A histidine sits at the center of this site on a Lactobacillales tetratricopeptide repeat protein, offering both a ring to lean on and nitrogens for hydrogen bonding. The structures and outcomes described here were computed, not measured, and remain unverified predictions.

Target sequence: MDEKLRQAWQLFSEGQVAQAKKLVAADFNLLTCEDDQLLNFMGYVKLVEQDYEGAIQIYQRLLTVAKKQSANELEHIAWHQLAMVYREIKQYEQALILIEKERTIIEHYFADDSLKKSSQ

Starting 90-residue minibinder: SLLEFFLKVFESEEDEDEEEEEEEAKKFFSSDIRALAEFGFSFKTYLYSFFAQIILVRRGLKSLGKEVPPFSEEEKEFFRRVAEELEELE

Predicted starting complex, target first:
Amino acid sequence: MDEKLRQAWQLFSEGQVAQAKKLVAADFNLLTCEDDQLLNFMGYVKLVEQDYEGAIQIYQRLLTVAKKQSANELEHIAWHQLAMVYREIKQYEQALILIEKERTIIEHYFADDSLKKSSQ
Amino acid sequence: SLLEFFLKVFESEEDEDEEEEEEEAKKFFSSDIRALAEFGFSFKTYLYSFFAQIILVRRGLKSLGKEVPPFSEEEKEFFRRVAEELEELE
């Protein structure tokens, strides 16, 4: 998968979105995917296609995966990308709500940041 | 630096260079999928994008005539904390 995904990103960056999708199509199922890197790739594909409903579904799946794994790094990315999609469709009040959820996750990262600072 | 620019924007009580603020924010947060893909999933990249997104969404609200309150002191303290973490990652 890592090599396929690397090639998919290369094709994507060159504007070959359909070819990039084809490389990973057999390995992707929105309902079962737990690969955060593949989810994010498919989210960018949906954005370029202006499939904002599809992009929302992708990043909602990433959010589910992040919470299942207790992966705060993935969860803050999921909230961030959801906010980006809502900003793109100019639903700014909803985007702010999602930004606040991202902020909460970032705060959890730095909850004991004073301990890190004192050890420096 | 870009980080000092974001902090100055968040600490300001008046928006003096809103066009410049929007332009700088767009460099980091963008519907330009290529730019974000080139930065990858790094924690650092998404923290910068978080700052940029806040600026862009608040500007979007203002463009619709909505009220956008100043950041609270708690919010400003949070932004300073994130900036300190970004300095350590660089």

The binder's helix 4 ran along the site, with Gln53 at that histidine, target His80, and Val57 among target Arg87, Tyr92, Ala95, Leu96 and Ile99. Helix 3 reached target Trp9 and Tyr44, while helix 5 covered target Ile106 and Phe110. All substitutions were made in the binder.

## Round 1

Logged A37V, Y46F and E75D. Predicted affinity for the target: maintained. Phe46 kept the tyrosine's contacts with target Ile77 and His80 and added Gln81, while Val37 stayed on target Trp9. Asp75 exchanged a repulsive neighbor, target Glu100, for a salt bridge to Arg103. These apparent gains brought no net benefit, and the starting design remained the incumbent.

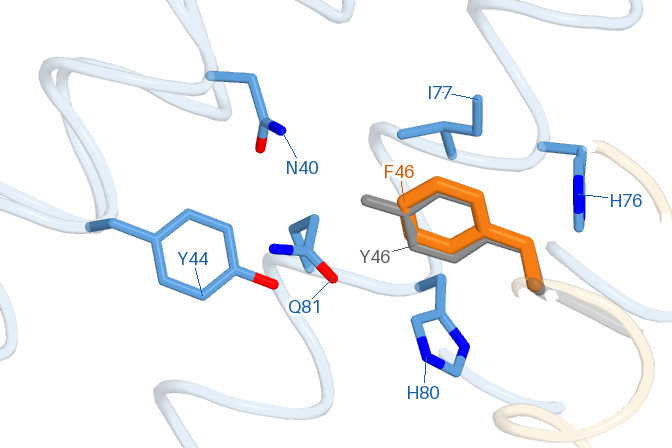
Y46F near target Ile77, His80 and Gln81, with the old side chain gray, the new one orange and target residues blue. Throughout, dashed lines are the polar contacts of just the one model drawn; the description keeps to bonds found in a majority of the models.

## Round 2

What L64Q and E85K did to predicted binding was reduce it. The binder adopted a different pose, in which Gln64 left target Tyr92 and Lys85 abandoned target Phe110 for Leu96 and a salt bridge with Glu100. The charge reversal may have favored this rearrangement, though it was not tested alone.

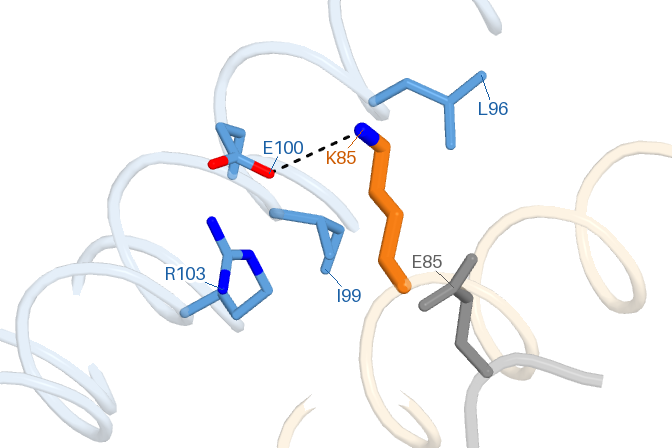
E85K near target Leu96 and Glu100, with the old binder laid onto the new pose.

## Round 3

With L36F, L47I and F50I in place, the binder was predicted to underperform the incumbent. Phe36 added target Met84, but Ile47 nearly lost target Ile106, and Ile50 gave up target Arg103 and Ile106 while gaining His80. The β-branched isoleucines probably fitted this patch less well.

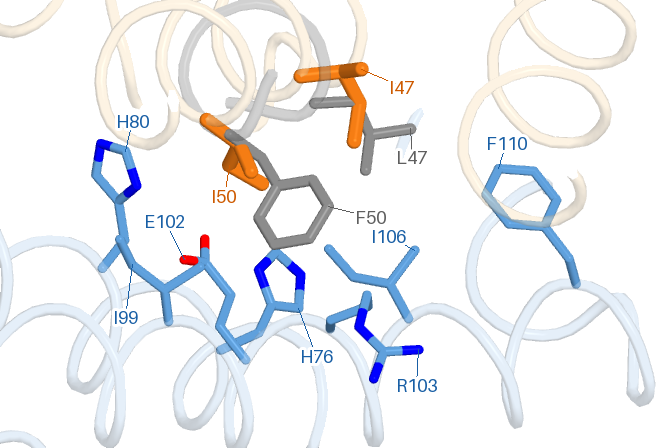
F50I and L47I beside target His80, Glu102, Arg103 and Ile106.

## Round 4

Consider Q53F, V82W and E84Y. They hurt modelled binding. Gln53 had hydrogen-bonded to the target's His80 side chain and the backbone of His80 and Met84; phenylalanine offered only nonpolar contact, and the pose shifted. Trp82 also lost valine's contact with target Phe110, while position 84 stayed off the interface.

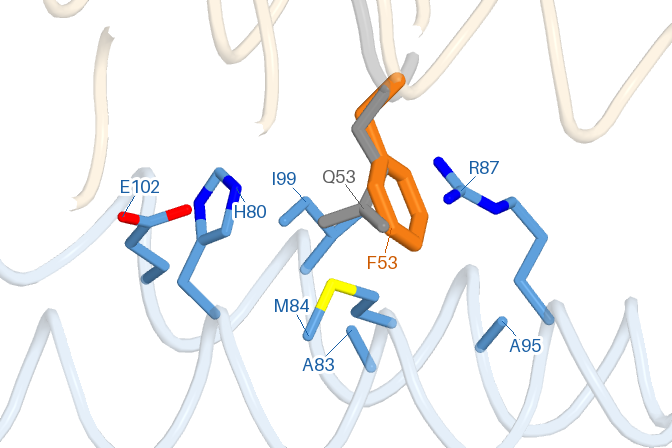
Q53F among target His80, Ala83, Met84 and Ile99.

## Round 5

Logged A37I and L64Q. Expected affinity: about the same. Ile37 rested against target Trp9, as alanine had. Gln64 preserved leucine's contact with target Tyr92 and added a hydrogen bond to the Lys90 backbone, but the pair did not displace the incumbent.

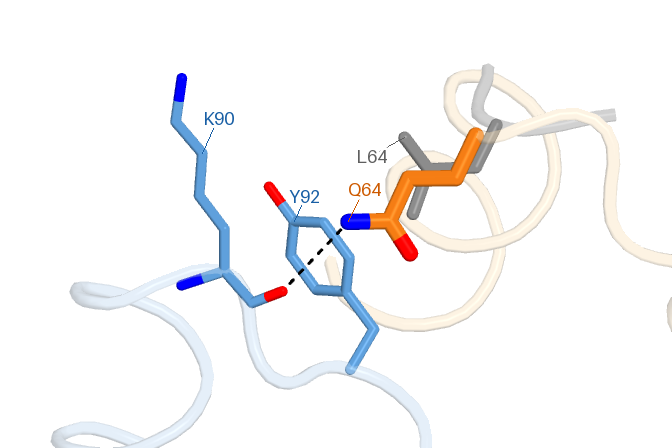
L64Q beside target Lys90 and Tyr92.

## Round 6

The effect of Q53N and E75A was to reduce computed binding. Asn53 bonded to target Arg87 in place of His80 and Met84, suggesting that an amide one carbon shorter could not reach the original partners. Ala75 removed the repulsion near target Glu100 but made no lasting contact.

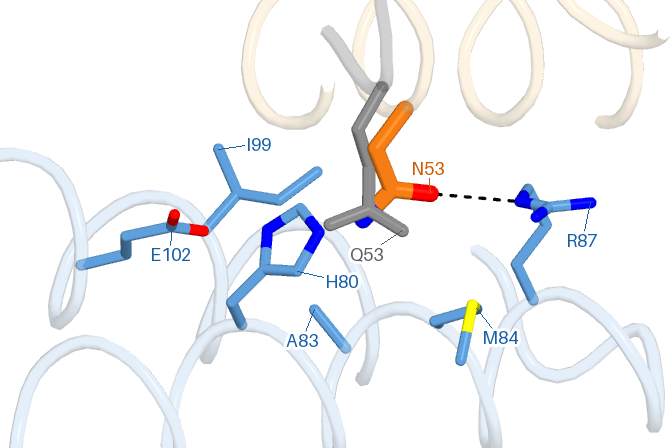
Q53N near target His80, Met84 and Arg87.

## Round 7

With R34K and F43M in place, the binder roughly matched the incumbent's predicted affinity. Lys34, like arginine, only grazed target Ser13. Met43 retained target His76 and Tyr109 and added Glu73, so an aromatic ring appeared unnecessary there. Neither substitution was kept.

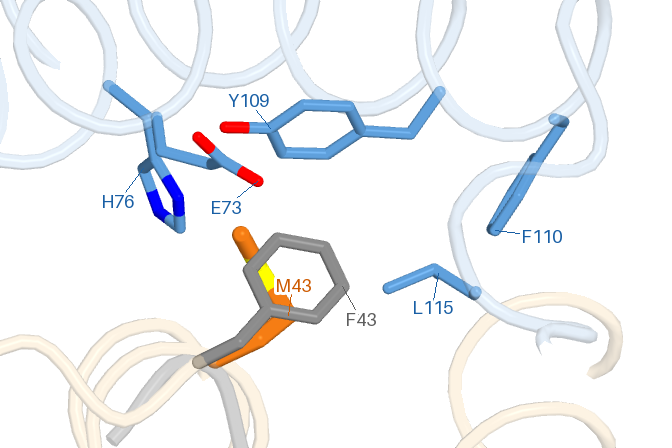
F43M beside target Glu73, His76 and Tyr109.

## Round 8

Next came F29A, L36I and R81E, which hurt predicted binding. Ala29 surrendered nearly all of the ring's contact with target His80, Met84 and Arg87. Ile36 left target Tyr44, and Glu81 left target Phe110. Any of these losses could have contributed.

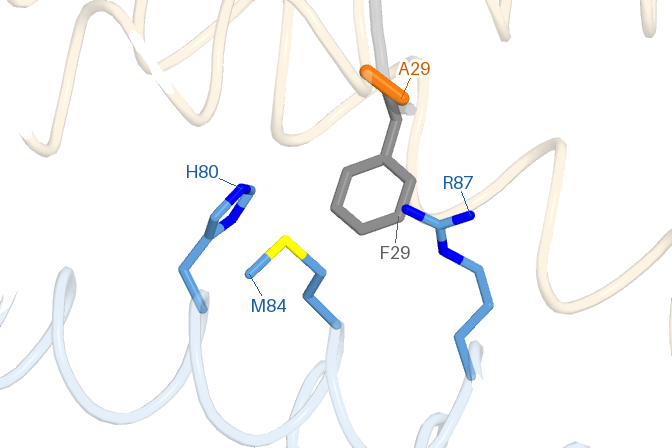
F29A opposite target His80, Met84 and Arg87.

## Round 9

Logged Y46V and Q53F. Modelled affinity: much worse. Phe53 again forfeited the hydrogen bonds to target His80 and Met84, while the small Val46 met target His76 instead of Ile77 and His80. The pose shifted, plausibly because both changes loosened the hold on the central histidine.

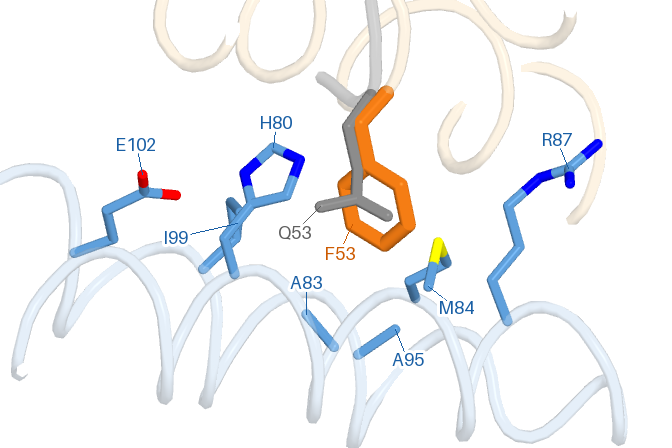
Q53F near target His80, Met84, Arg87 and Ala95.

## Round 10

What A37T and F41A did to predicted binding was essentially nothing, and the incumbent stayed. Thr37 let go of target Trp9, and Ala41 of target Asn40. Those contacts seemed dispensable in the starting design.

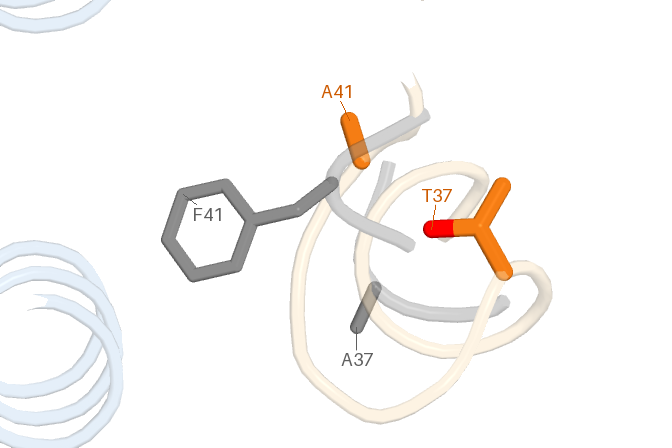
A37T and F41A, with the old binder laid onto the new pose and no target residue close enough to draw.

## Round 11

With R34E, V57E and E88Q in place, the binder fell far below the incumbent in predicted binding, and could not be reliably placed on the target. Binder positions 34 and 88 had been marginal, whereas Val57 had filled a largely hydrophobic pocket. The cost of burying a carboxylate there was the likeliest explanation.

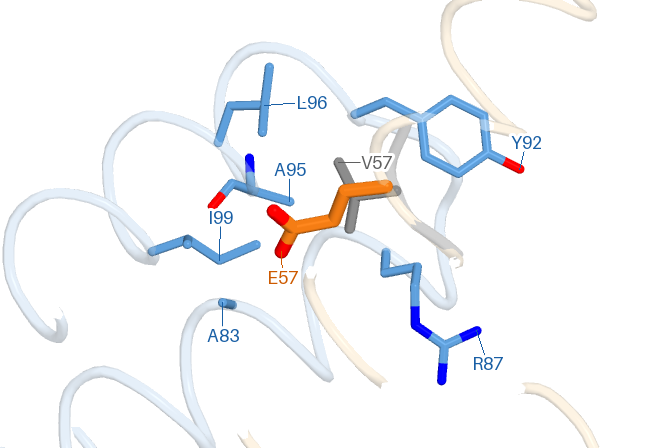
V57E laid onto the earlier pose, among target Arg87, Tyr92, Leu96 and Ile99.

## Round 12

Consider F29S, A37I and F43R. They helped predicted binding, and all were carried into a new incumbent. Arg43 kept target Tyr109 and formed salt bridges with Glu73 and Asp113, acids that phenylalanine could not pair with. Ser29 traded ring contacts for a hydrogen bond to target Arg87, and neighboring Ser30 gained bonds to target Tyr44, His80 and Gln81, perhaps because the slimmer loop could settle closer. Ile37 left target Trp9 and merely brushed Ser13. Individual credit could not be assigned.

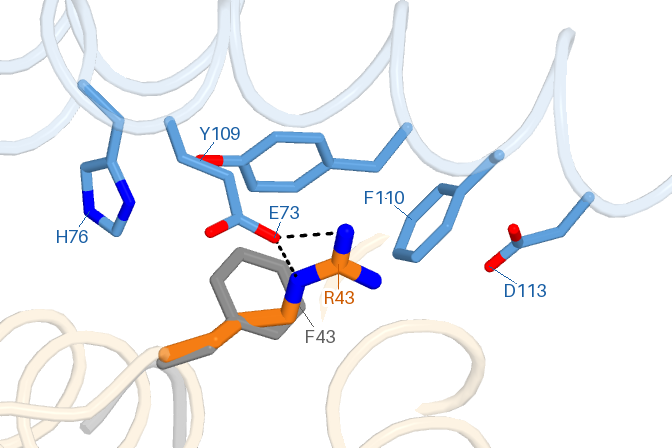
F43R beside target Glu73, Tyr109 and Asp113.

## Round 13

Logged S31Q, L56Y and E88D. Predicted affinity against the new incumbent: worsened. Gln31 lost serine's contact with target Met84 and its hydrogen bond to target Glu88. The bonds from binder Ser30 vanished too, suggesting a loop with little spare room. Tyr56 remained on target Arg87, while binder Asp88 dropped a salt bridge to target Lys117.

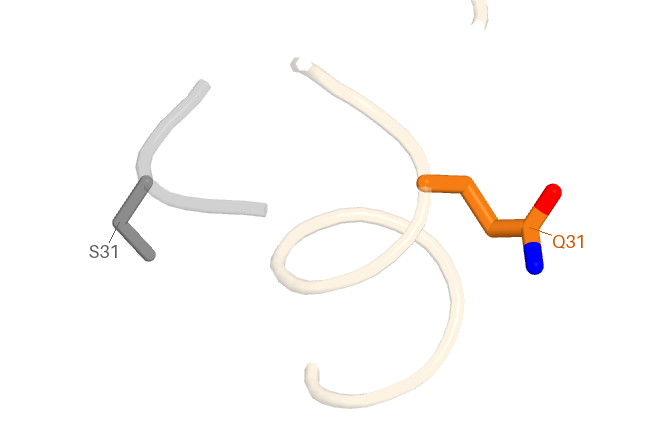
S31Q, with the old binder laid onto the new pose and no target residue near enough to show.

## Round 14

What V57F, G60Y and R81I did to computed binding was reduce it sharply. The pose shifted, and none of the new residues held onto the target. Phenylalanine was probably too large for valine's pocket, although added bulk near target Tyr92 and the loss of binder Arg81 from target Phe110 may also have mattered.

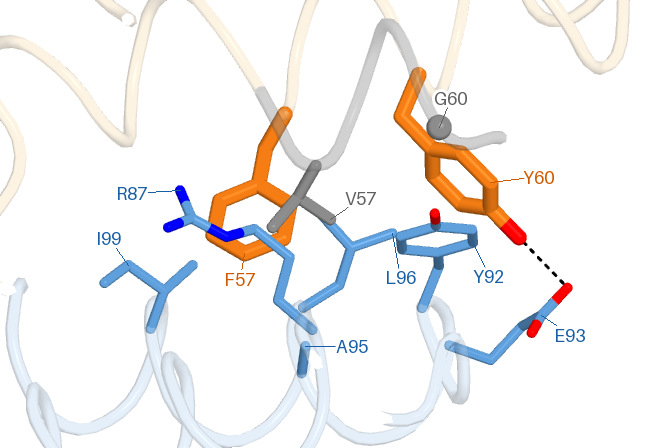
V57F and G60Y near target Arg87, Tyr92 and Leu96.

## Round 15

With F41L and R81E in place, the binder was predicted to underperform the incumbent by a wide margin. Leu41 moved from target Trp9 to Asn40 and Ile77, Glu81 scarcely reached target Phe110, and binder Arg43 lost its salt bridge to target Glu73. R81E had also accompanied the decline in round 8, making it a suspect, though never an isolated one.

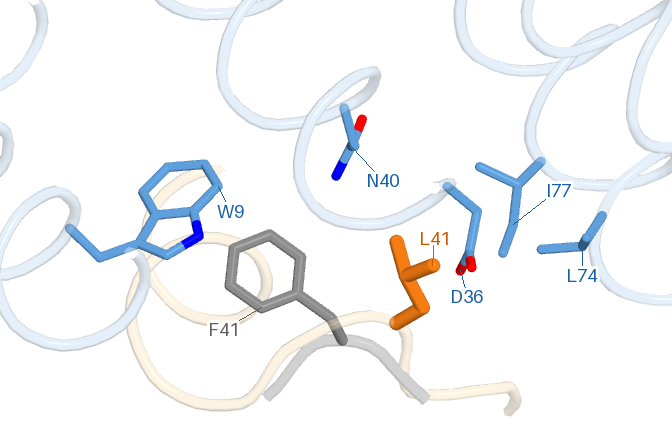
F41L among target Trp9, Asn40 and Ile77.

## Round 16

Next came I33R, Y46F and L61P, which severely hurt modelled binding and left no dependable pose. Arg33 put a charge where isoleucine had met target Trp9, Phe12 and Tyr44. Pro61 may have distorted helix 4 where leucine had covered target Tyr92 and Leu96. Phe46, tolerated in round 1, could not supply the hydrogen bond that Tyr46 now made to target Asn40.

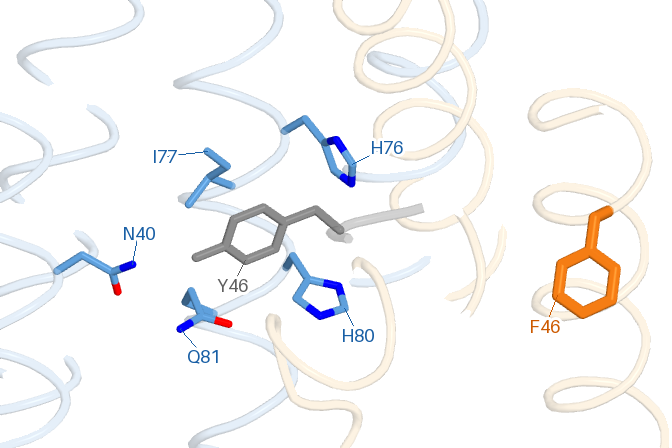
Y46F laid onto the earlier pose, near target Asn40, Ile77 and His80.

## Round 17

Logged F39G and L64Q. Predicted affinity: improved, and both joined the incumbent. Gln64 stayed against target Tyr92 while bonding to the Lys90 backbone, which leucine could not do. Binder Lys66 settled against target Glu93, and binder Glu74 paired with target Arg103. Position 39 had no stable contact before or after. Because Gln64 had made the same bond without a gain in round 5, the contacts explained this result only partly.

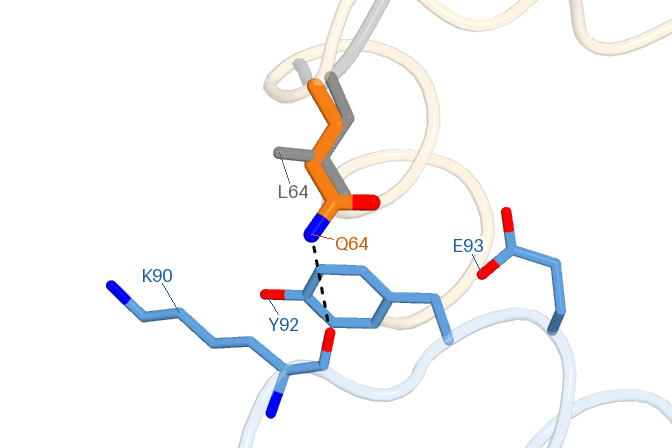
L64Q beside target Lys90, Tyr92 and Glu93.

## Round 18

The effect of D32I, L36I and S42I was to lower expected affinity. Ile36 left target Tyr44, as in round 8, this time for Trp9. Ile32 and Ile42, at previously unengaged positions, only skimmed the target. Binder Ser30 lost its hydrogen bonds, a cost that the added hydrophobic groups apparently failed to repay.

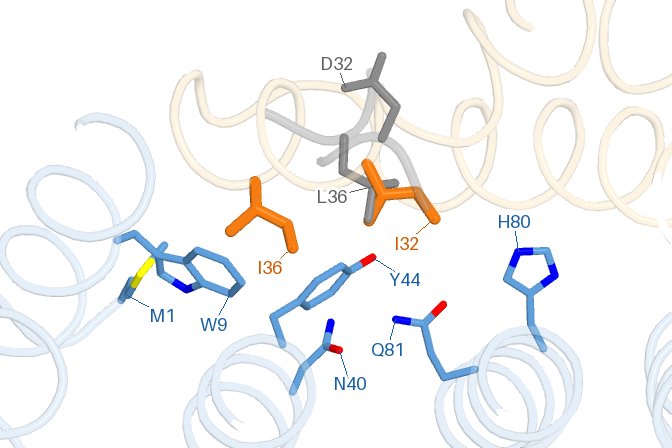
L36I and D32I near target Trp9, Tyr44 and His80, with the old binder laid onto the new pose.

## Round 19

With I37L, Q53L and E74D in place, predicted binding fell far short of the incumbent's. Leu53 occupied much the same space as glutamine but could not hydrogen-bond to target His80 or Met84. Leu37 lost target Trp9, and the shorter Asp74 lost the salt bridge to target Arg103, so the damage may have been shared.

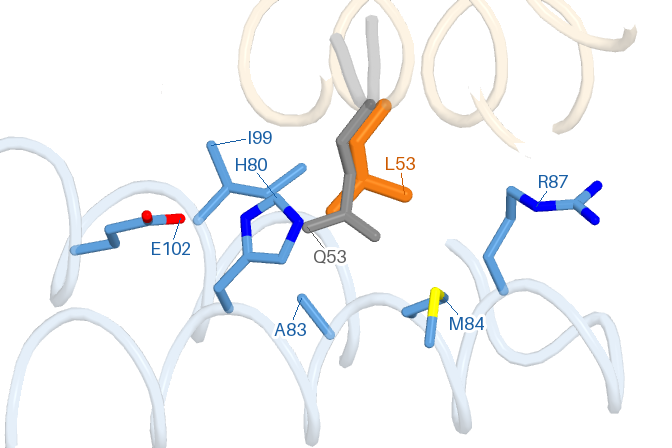
Q53L among target His80, Ala83, Met84 and Ile99.

## The resulting design

The best design came from round 17. It carried F29S, A37I, F39G, F43R and L64Q, and was predicted to bind far better than the start.

Final sequence: SLLEFFLKVFESEEDEDEEEEEEEAKKFSSSDIRALIEGGFSRKTYLYSFFAQIILVRRGLKSQGKEVPPFSEEEKEFFRRVAEELEELE

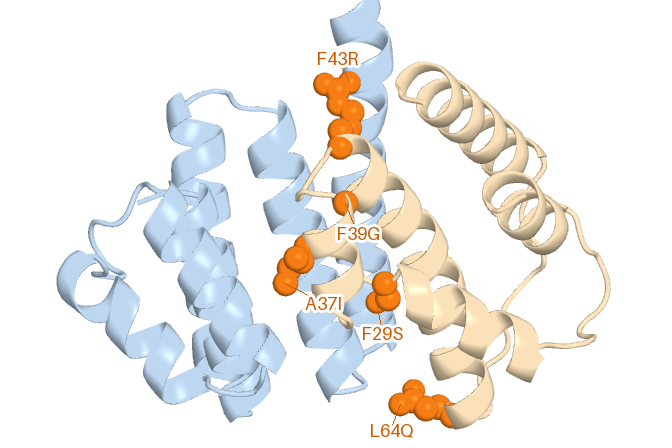
The final complex, with the target pale blue, the binder pale orange and side chains that differ from the start as orange spheres.

Substitutions always came in groups, so preferences at single positions were inferred. At the center, the predictions favored glutamine at binder position 53, with the reach and polarity to bond to target His80 and Met84, and compact, hydrophobic valine at 57. Around these they favored binder Ile33 and Leu36 against target Tyr44, an aromatic residue at 46 over target Ile77 and His80, Leu47 and Phe50 against target Ile106, and Leu61 against target Tyr92 and Leu96.

At the edges, they favored polar partners: small serines at binder positions 29 to 31, Arg43 facing target Glu73, Gln64 by the target's Lys90 backbone, Glu74 opposite target Arg103, and Arg81 along target Phe110. They disfavored variants with a shorter or nonpolar residue at binder position 53, charge or bulk at 57, isoleucine at 36, glutamate at 81, or arginine at 33 together with proline in helix 4.